Mutating a nanobody against a DinB-like protein

A tryptophan on a loop stands out among the histidines and charged residues of this largely helical site. The target is a DinB-like domain-containing protein from unclassified Chloroflexota, possibly just one domain of it.

Target sequence: MRTDDLHYDEDTAFTLADDAATIAAIVRRTPDEQLRAVKIGDWTAKEVIGHIADLAEIFAERVRRCAAEDRPALPGADQDVLHAERDNNDADPMALSKRLQAAHAEIVQLLQRTRVGDRVGVHAERGPVTAGWLGAYQSRHAHEHVTELQPHFPPR

Starting nanobody: QVQLQESGGGLVQAGDSLRLSCTTSGSMFSLDEFGWFRQAPGEEREFGASIILYRDTDYADSVKGRFTISRDNAKNTVYLQMNSLKAEDTAVYYCAAKRFGFPVKRGDYPYWGQGTQVTVSS

Here is the predicted structure of the unmutated complex.
């Protein structure tokens, strides 16, 4: 599916909630040592979880600003700098999970309000985007990471 | 400082298959989107295929069903499997990528390889 064609709907809202629940279950059943040891490419699984939470909070803020402001300027974020500054491998994994859940819940709550999904913000690199598109992008991005993580941490 | 290097191009006959590789000189995990583009002589560069993260793929209509993009993070490599090649697939093929961040419009990638020539004869 093309990135320009992303659409926010009830399946998107379900996926945001379901992916947060999946991460919470992984964190709850997995010793912290294993979260820090398992590698997904060059990052540890815990670093990937923290990255998902960081992005979720950025996208929740963007959706919130689109809901509250008229065509807000949405600044770019340097994810490599954010990753280095957060040091997510040292974070409490339950705290990372709670941050992700809260951010995805806020996106869902904002976008179920009438016409919020149609509100426009202006992204520094992409230009005009809708709040609905922002929610859909976070959903697809988070879901791709969760799908890659799951085989490393099967349920009991 | 991310460098992309294509390989696997060459001369083949119509109907053959060919697999292109694109390797990165740095960490591939920090790159969240890859694309394959192609440019025939005297034409503008055109989109062929893209992959976001692990499995989120898109294809130009002209190659859909014949080409497959894939990613192997352990080998820092993105592939383009090209089946049922036609003379009109003759072009220089370019790998492109962007870092983690916000989505860009198609073709607005900051990192590009040097290209590999694919020539399909009948």
């Amino acid at each position: 599916m093309r990135t320009d064609d992303l659409h926010y709907d009830e399946d998107t809202a379900f996926t945001l909630a379901d992916d947060a629940a999946t991460i919470a279950a992984i964190v709850r059943r997995t010793p912290d040592e294993q979260l820090r040891a398992v590698k997904i490419g060059d990052w540890t699984a815990k670093e990937v979880i923290g990255h998902i939470a960081d992005l979720a909070e950025i996208f929740a803020e963007r959706v919130r600003r689109c809901a509250a402001e008229d065509r807000p300027a949405l600044p770019g974020a340097d994810q490599d700098v954010l990753h280095a500054e957060r040091d997510n491998n040292d974070a409490d994994p339950m705290a990372l999970s709670k941050r992700l859940q809260a951010a995805h819940a806020e996106i869902v709550q904002l976008l179920q309000r009438t016409r919020v999904g149609d509100r426009v913000g202006v992204h520094a690199e992409r230009g005009p985007v809708t709040a609905g598109w922002l929610g859909a992008y976070q959903s697809r991005h988070a879901h791709e990471h969760v799908t890659e993580l799951q085989p490393h941490f099967p349920p009991r | 400082q991310v460098q992309l290097q294509e390989s696997g191009g060459g001369l083949v006959q119509a109907g053959d298959s060919l697999r292109l590789s694109c390797t990165t000189s740095g960490s591939m995990f920090s790159l969240d989107e890859f694309g394959w583009f192609r440019q025939a002589p005297g034409e503008e560069r055109e989109f062929g295929a893209s992959i976001i993260l692990y499995r989120d793929t898109d294809y130009a209509d002209s190659v859909k069903g014949r080409f497959t993009i894939s990613r192997d993070n352990a080998k820092n490599t993105v592939y383009l499997q090209m089946n049922s090649l036609k003379a009109e697939d003759t072009a220089v093929y370019y790998c492109a990528a962007k870092r983690f961040g916000f989505p860009v419009k198609r073709g607005d990638y900051p990192y590009w390889g040097q290209g590999t020539q694919v020539t399909v004869s009948s």

All structures and binding effects here are inferred by computation, not observed. Numbering is sequential along each chain rather than by an antibody scheme. Every mutation is in the nanobody, and each mutant is compared with the parent sequence, the best design so far. The starting nanobody has no reliable modelled position on the target.

1. Q: What does Arg55Met do in CDR2? A: It is predicted to destabilize the complex. A positive charge is removed, but neither version docks convincingly, so no contact explains the result.

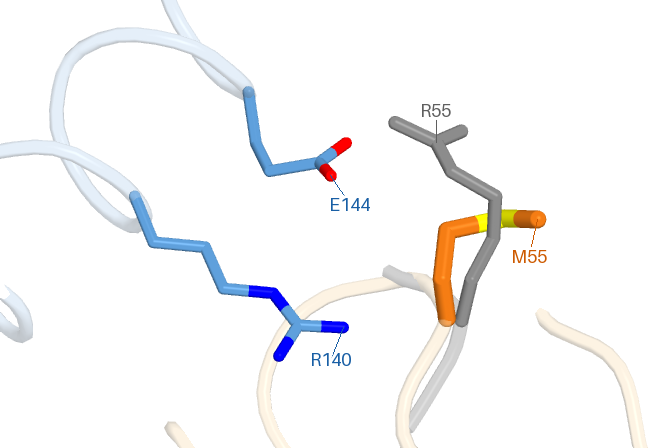
Arg55Met near target Arg140 and Glu144, with the parent overlaid on the mutant's pose; the old side chain is gray, the new orange and target residues blue. In every panel, a dashed line is a polar contact in that particular model; some don't hold up in repeat predictions, and the text doesn't count them.

2. Q: How does Ile52Lys in CDR2 fare? A: This mutant is predicted to destabilize the complex. A hydrophobic side chain becomes charged, but with both placements uncertain, the cause is unclear.

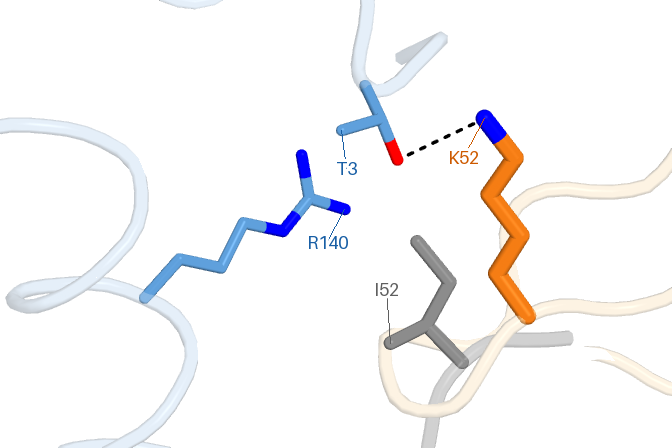
Ile52Lys with target Thr3 and Arg140.

3. Q: What about Tyr54Asn + Gly101Arg? A: The pair is predicted to destabilize the complex. CDR2 loses a ring and CDR3 gains a charge. Docking remains unreliable, and neither mutation can be singled out.

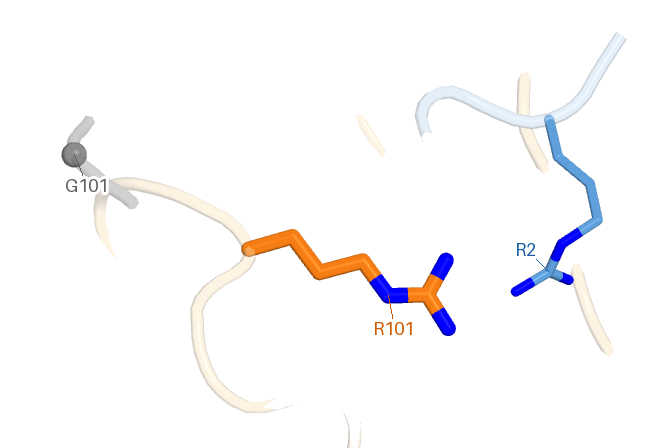
Gly101Arg near target Arg2, with the parent overlaid on the mutant's pose.

4. Q: What follows from Phe100Ala in CDR3? A: It is predicted to stabilize the complex and enters the parent sequence. A credible pose appears, with Ala100 lightly brushing target His51, Leu55, Gln79 and His141. The phenylalanine may have been too bulky to sit there.

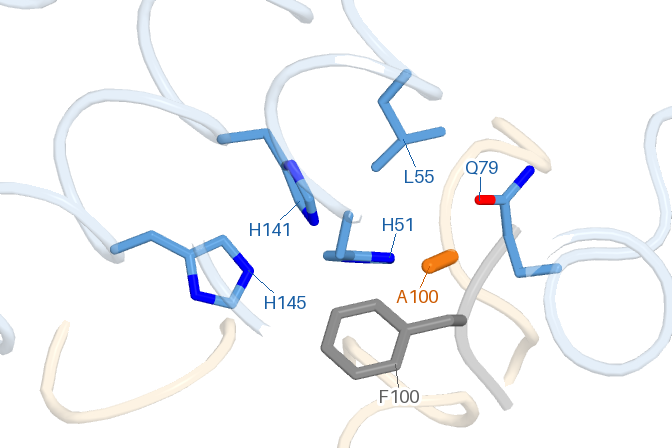
Phe100Ala with target His51, Leu55, Gln79, His141 and His145.

5. Q: How does Leu53Ser affect binding? A: The mutation is predicted to destabilize the complex greatly. In CDR2, Leu53 rests against target His141, Glu144 and His145, whereas the mutant has no dependable pose. Serine probably lacks the nonpolar bulk to cover this helical surface.

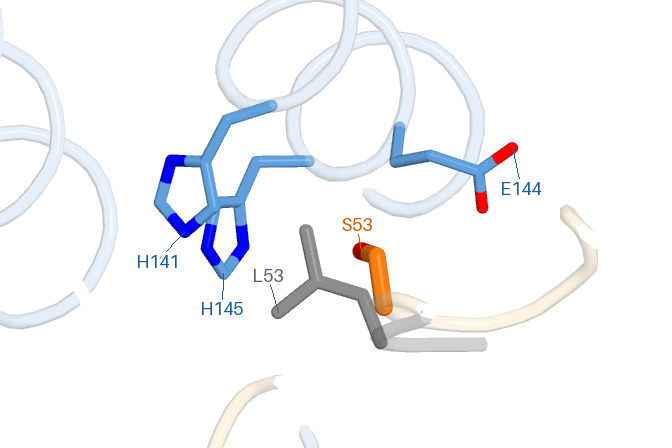
Leu53Ser overlaid on the parent's pose, with target His141, Glu144 and His145.

6. Q: And Pro103Ser in CDR3? A: Strong destabilization is predicted. Pro103 nestles against target His123, Trp133 and Tyr137, and with serine the docking becomes uncertain. Proline likely both stiffens the loop and offers a nonpolar face to these aromatic rings.

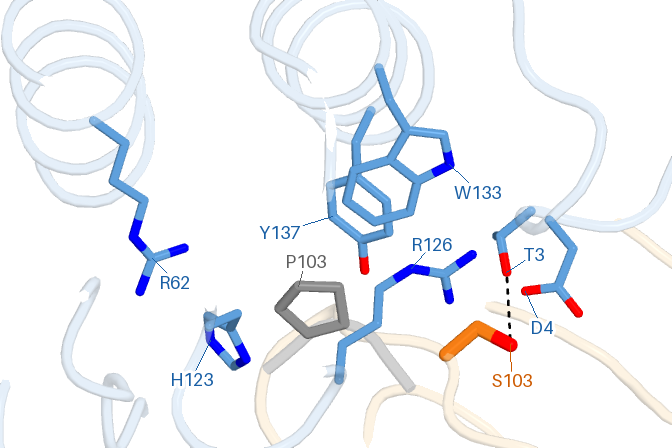
Pro103Ser with target residues including His123, Trp133 and Tyr137.

7. Q: What happens with Ser30Gly in CDR1? A: It is predicted to destabilize the complex sharply. Ser30 hydrogen-bonds to target Asp80, while the mutant cannot be placed reliably. Losing the hydroxyl, loosening the loop or both could be responsible.

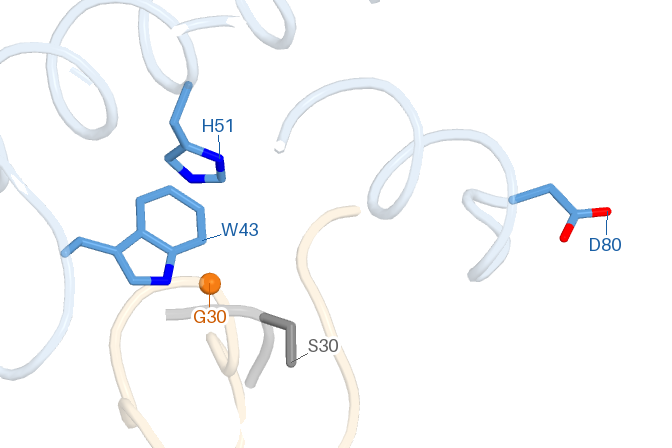
Ser30Gly with target Trp43, His51 and Asp80.

8. Q: What is the effect of Tyr54Ile? A: A large loss of stability is predicted. Tyr54 lies against target Ile40, Glu144, His145 and Glu148 and hydrogen-bonds to that histidine. The mutant has no convincing pose, suggesting that hydrophobicity cannot replace the ring's reach and hydroxyl.

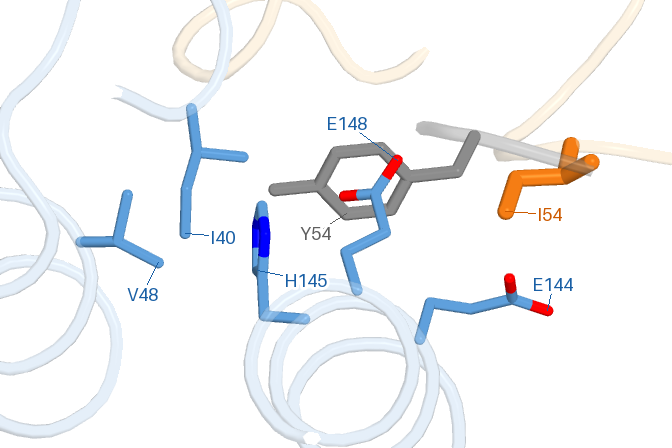
Tyr54Ile with target Ile40, Glu144, His145 and Glu148.

9. Q: Where does Phe29Ile in CDR1 lead? A: It is predicted to stabilize the complex greatly and is carried forward. Phe29 touches target Ile40, Gly41, Trp43 and His145, while Ile29 keeps only Ile40 and Trp43. Nanobody Ser30 now also leans on Trp43, although nanobody Asp56 loses its salt bridge to target Arg140. The compact side chain may seat the loop better, but the contacts hardly explain so large a gain.

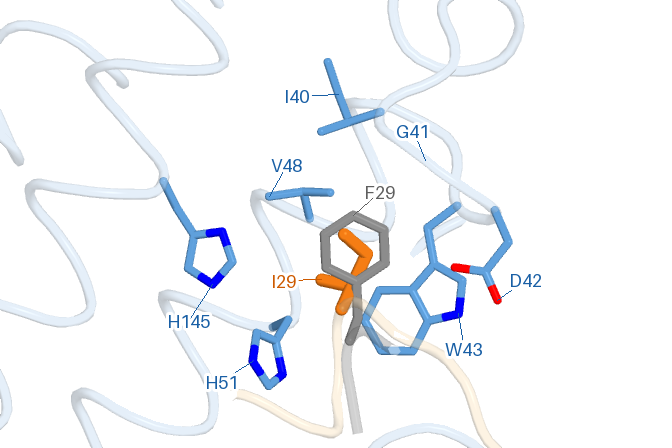
Phe29Ile with target Ile40, Gly41, Trp43 and His145.

10. Q: What does Asp32Gly do in CDR1? A: This mutant is predicted to destabilize the complex severely. Asp32 hydrogen-bonds to target Tyr137, and with glycine no trustworthy pose remains. The carboxylate probably helps anchor the loop by accepting the tyrosine's hydrogen bond.

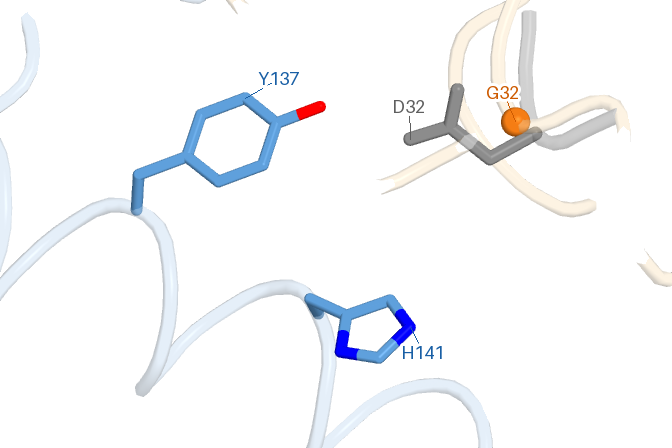
Asp32Gly with target Tyr137 and His141.

11. Q: How does Asp58Pro + Arg106Asn compare? A: Together they are predicted to destabilize the complex greatly. Asp58 in CDR2 forms a salt bridge with target Arg2, while Arg106 in CDR3 holds a like charge near it. The mutant docks unreliably. Any relief from repulsion may be outweighed by the lost bridge or a proline-distorted backbone, though neither mutation is tested alone.

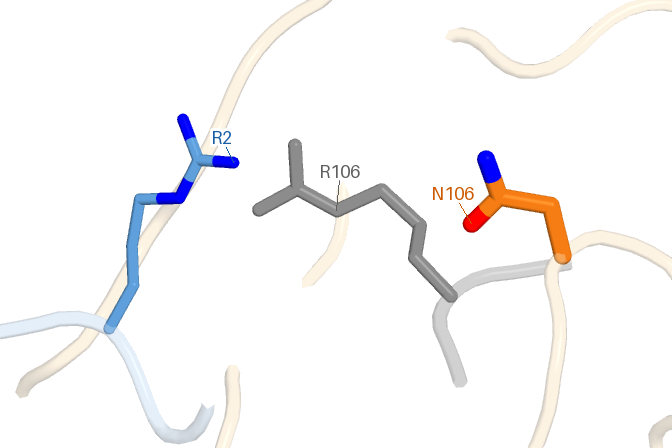
Arg106Asn with target Arg2.

12. Q: What comes of Arg99Tyr + Phe102Ser in CDR3? A: The pair is predicted to stabilize the complex, and both join the parent sequence. Tyr99 keeps the arginine's packing against target Gln79 and Asp80, replacing the salt bridge to Asp80 with a hydrogen bond. Ser102 trades packing on target Gly76 and Glu125 for a hydrogen bond to Glu125. Nanobody Ser30 loses its bond to Asp80. Hydroxyls plausibly suit these acidic partners, but the credit cannot be divided.

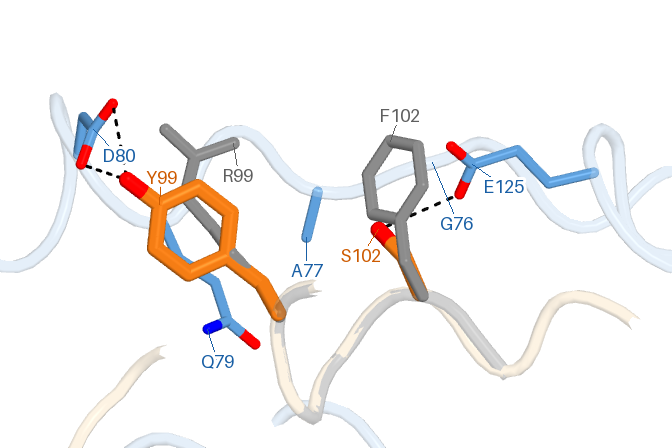
Arg99Tyr + Phe102Ser with target Gly76, Gln79, Asp80 and Glu125.

13. Q: What about Leu53Gly + Tyr54Leu? A: Marked destabilization is predicted. Leu53 covers target Arg140, His141, Glu144 and His145, whereas glycine only grazes Arg140 and Glu144. Leu54 retains just Glu144, through packing and a backbone hydrogen bond. CDR1 gains contacts, including a salt bridge from Asp32 to target Arg140, but its Ser27 loses hydrogen bonds to target Asp42 and Trp43. The weakened CDR2 packing likely dominates.

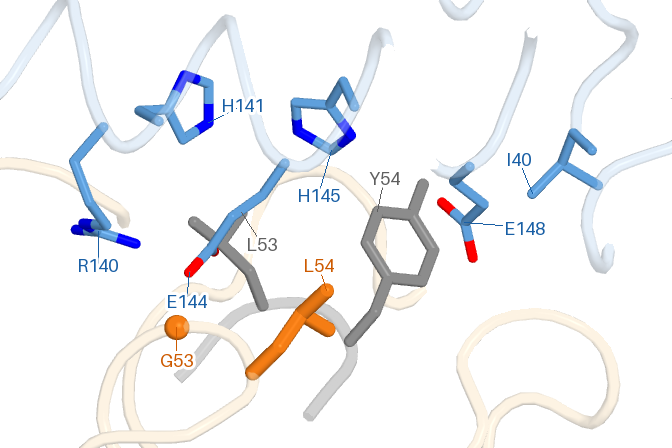
Leu53Gly + Tyr54Leu with target Ile40, Arg140, His141, Glu144, His145 and Glu148.

14. Q: How does Tyr54Leu + Val104Leu fare? A: It is predicted to destabilize the complex substantially. Leu54 again keeps only target Glu144. In CDR3, Val104 packs against target Glu125 and makes a backbone hydrogen bond to target Arg126, but Leu104 merely skims both. The nanobody shifts, and its Ile52 and Leu53 lose some packing. Either mutation could contribute.

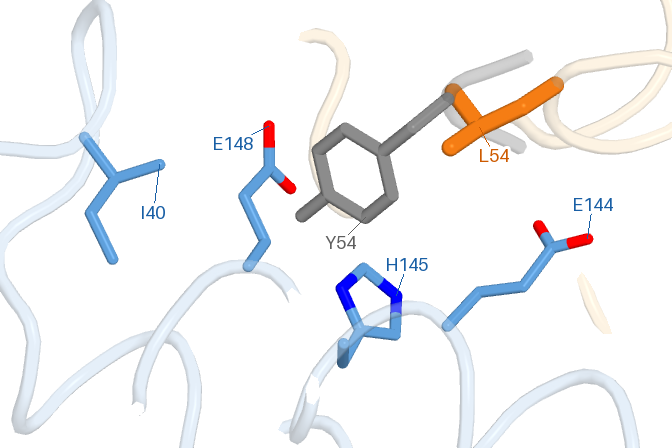
Tyr54Leu with target Ile40, Glu144, His145 and Glu148.

15. Q: What results from Ile29Leu + Lys105Pro? A: The predicted destabilization is large. Leu29 keeps target Trp43 but loses Ile40. Pro105, like the lysine, rests on target Arg126, yet neighbouring Val104 loses its backbone hydrogen bond to that arginine. Isoleucine's branching may fit better, or proline may bend CDR3 unfavorably; this mutant cannot separate the two.

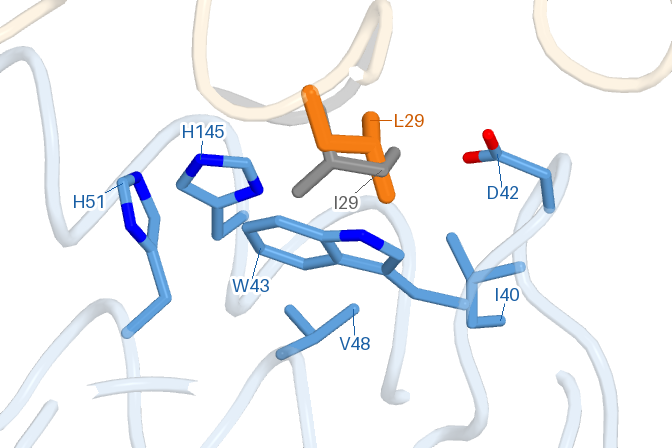
Ile29Leu with target Ile40 and Trp43 and nearby residues.

16. Q: And Tyr54Asn + Arg55His? A: These mutations are predicted to destabilize the complex greatly. Asn54 replaces the tyrosine's broad contact with a hydrogen bond to target Glu148. Arg55 forms salt bridges with target Glu144 and Glu148, whereas the shorter, mostly neutral histidine hardly reaches Glu144. Nanobody Leu53 also slips off target His145. Lost packing and lost charge may both matter.

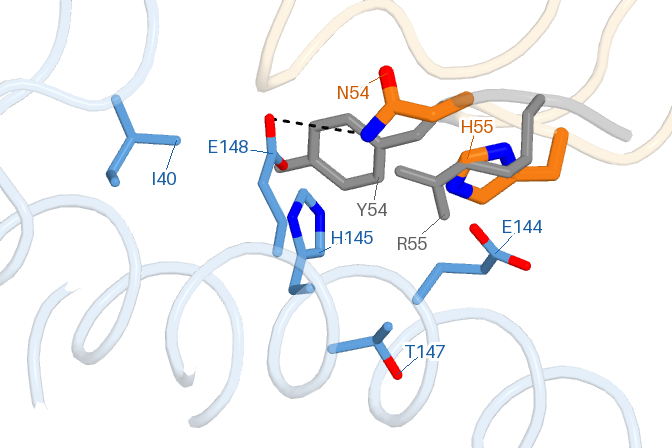
Tyr54Asn + Arg55His with target Ile40, Glu144, His145 and Glu148.

17. Q: What does Arg55Tyr do? A: It is predicted to destabilize the complex. The salt bridges to target Glu144 and Glu148 give way to a hydrogen bond with Glu148. This acidic patch appears to prefer a long, positive side chain, consistent with the methionine and histidine mutants.

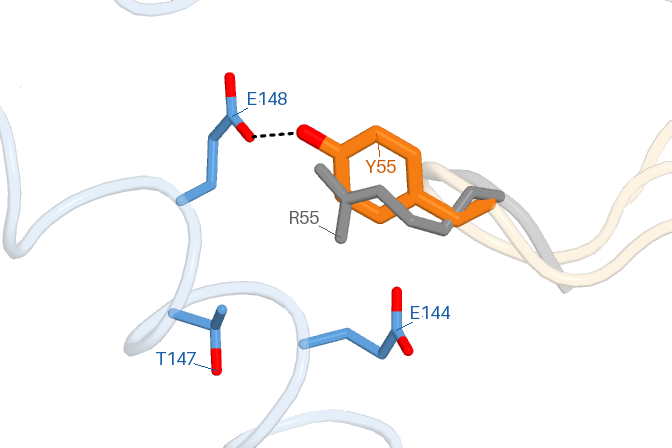
Arg55Tyr with target Glu144, Thr147 and Glu148.

The best design is mutant 12, carrying Phe29Ile + Arg99Tyr + Phe100Ala + Phe102Ser. It is predicted to form a far more stable complex than the starting nanobody, with a confidently modelled interface.

Final nanobody: QVQLQESGGGLVQAGDSLRLSCTTSGSMISLDEFGWFRQAPGEEREFGASIILYRDTDYADSVKGRFTISRDNAKNTVYLQMNSLKAEDTAVYYCAAKYAGSPVKRGDYPYWGQGTQVTVSS

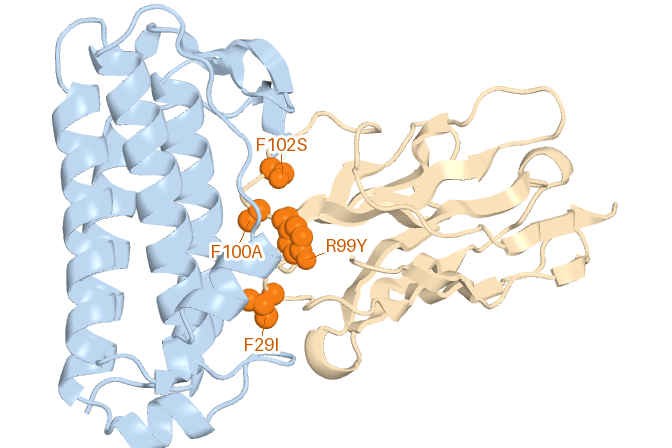
The final complex, with the target pale blue, the nanobody pale orange and mutated side chains as orange spheres.

What does this target want from a binder? In CDR2, the predictions favor Leu53 and Tyr54 covering the target helix around His141, Glu144 and His145, with Arg55 pairing with target Glu144 and Glu148. In CDR1, they favor compact, branched Ile29 against target Ile40 and Trp43, Ser30 beside it, and Asp32 bonding to target Tyr137. In CDR3, they favor small Ala100 near target Leu55 and rigid Pro103 against target His123, Trp133 and Tyr137. Tyr99 and Ser102, which offer hydroxyls to target Asp80 and Glu125, are supported only as a pair.

The predictions argue against phenylalanine at nanobody positions 29 and 100, glycine at 30 or 32, shrinking Leu53, replacing Tyr54 or Pro103, and removing the charge of Arg55. More tentatively, they discourage proline at nanobody positions 58 and 105, tried only alongside other mutations.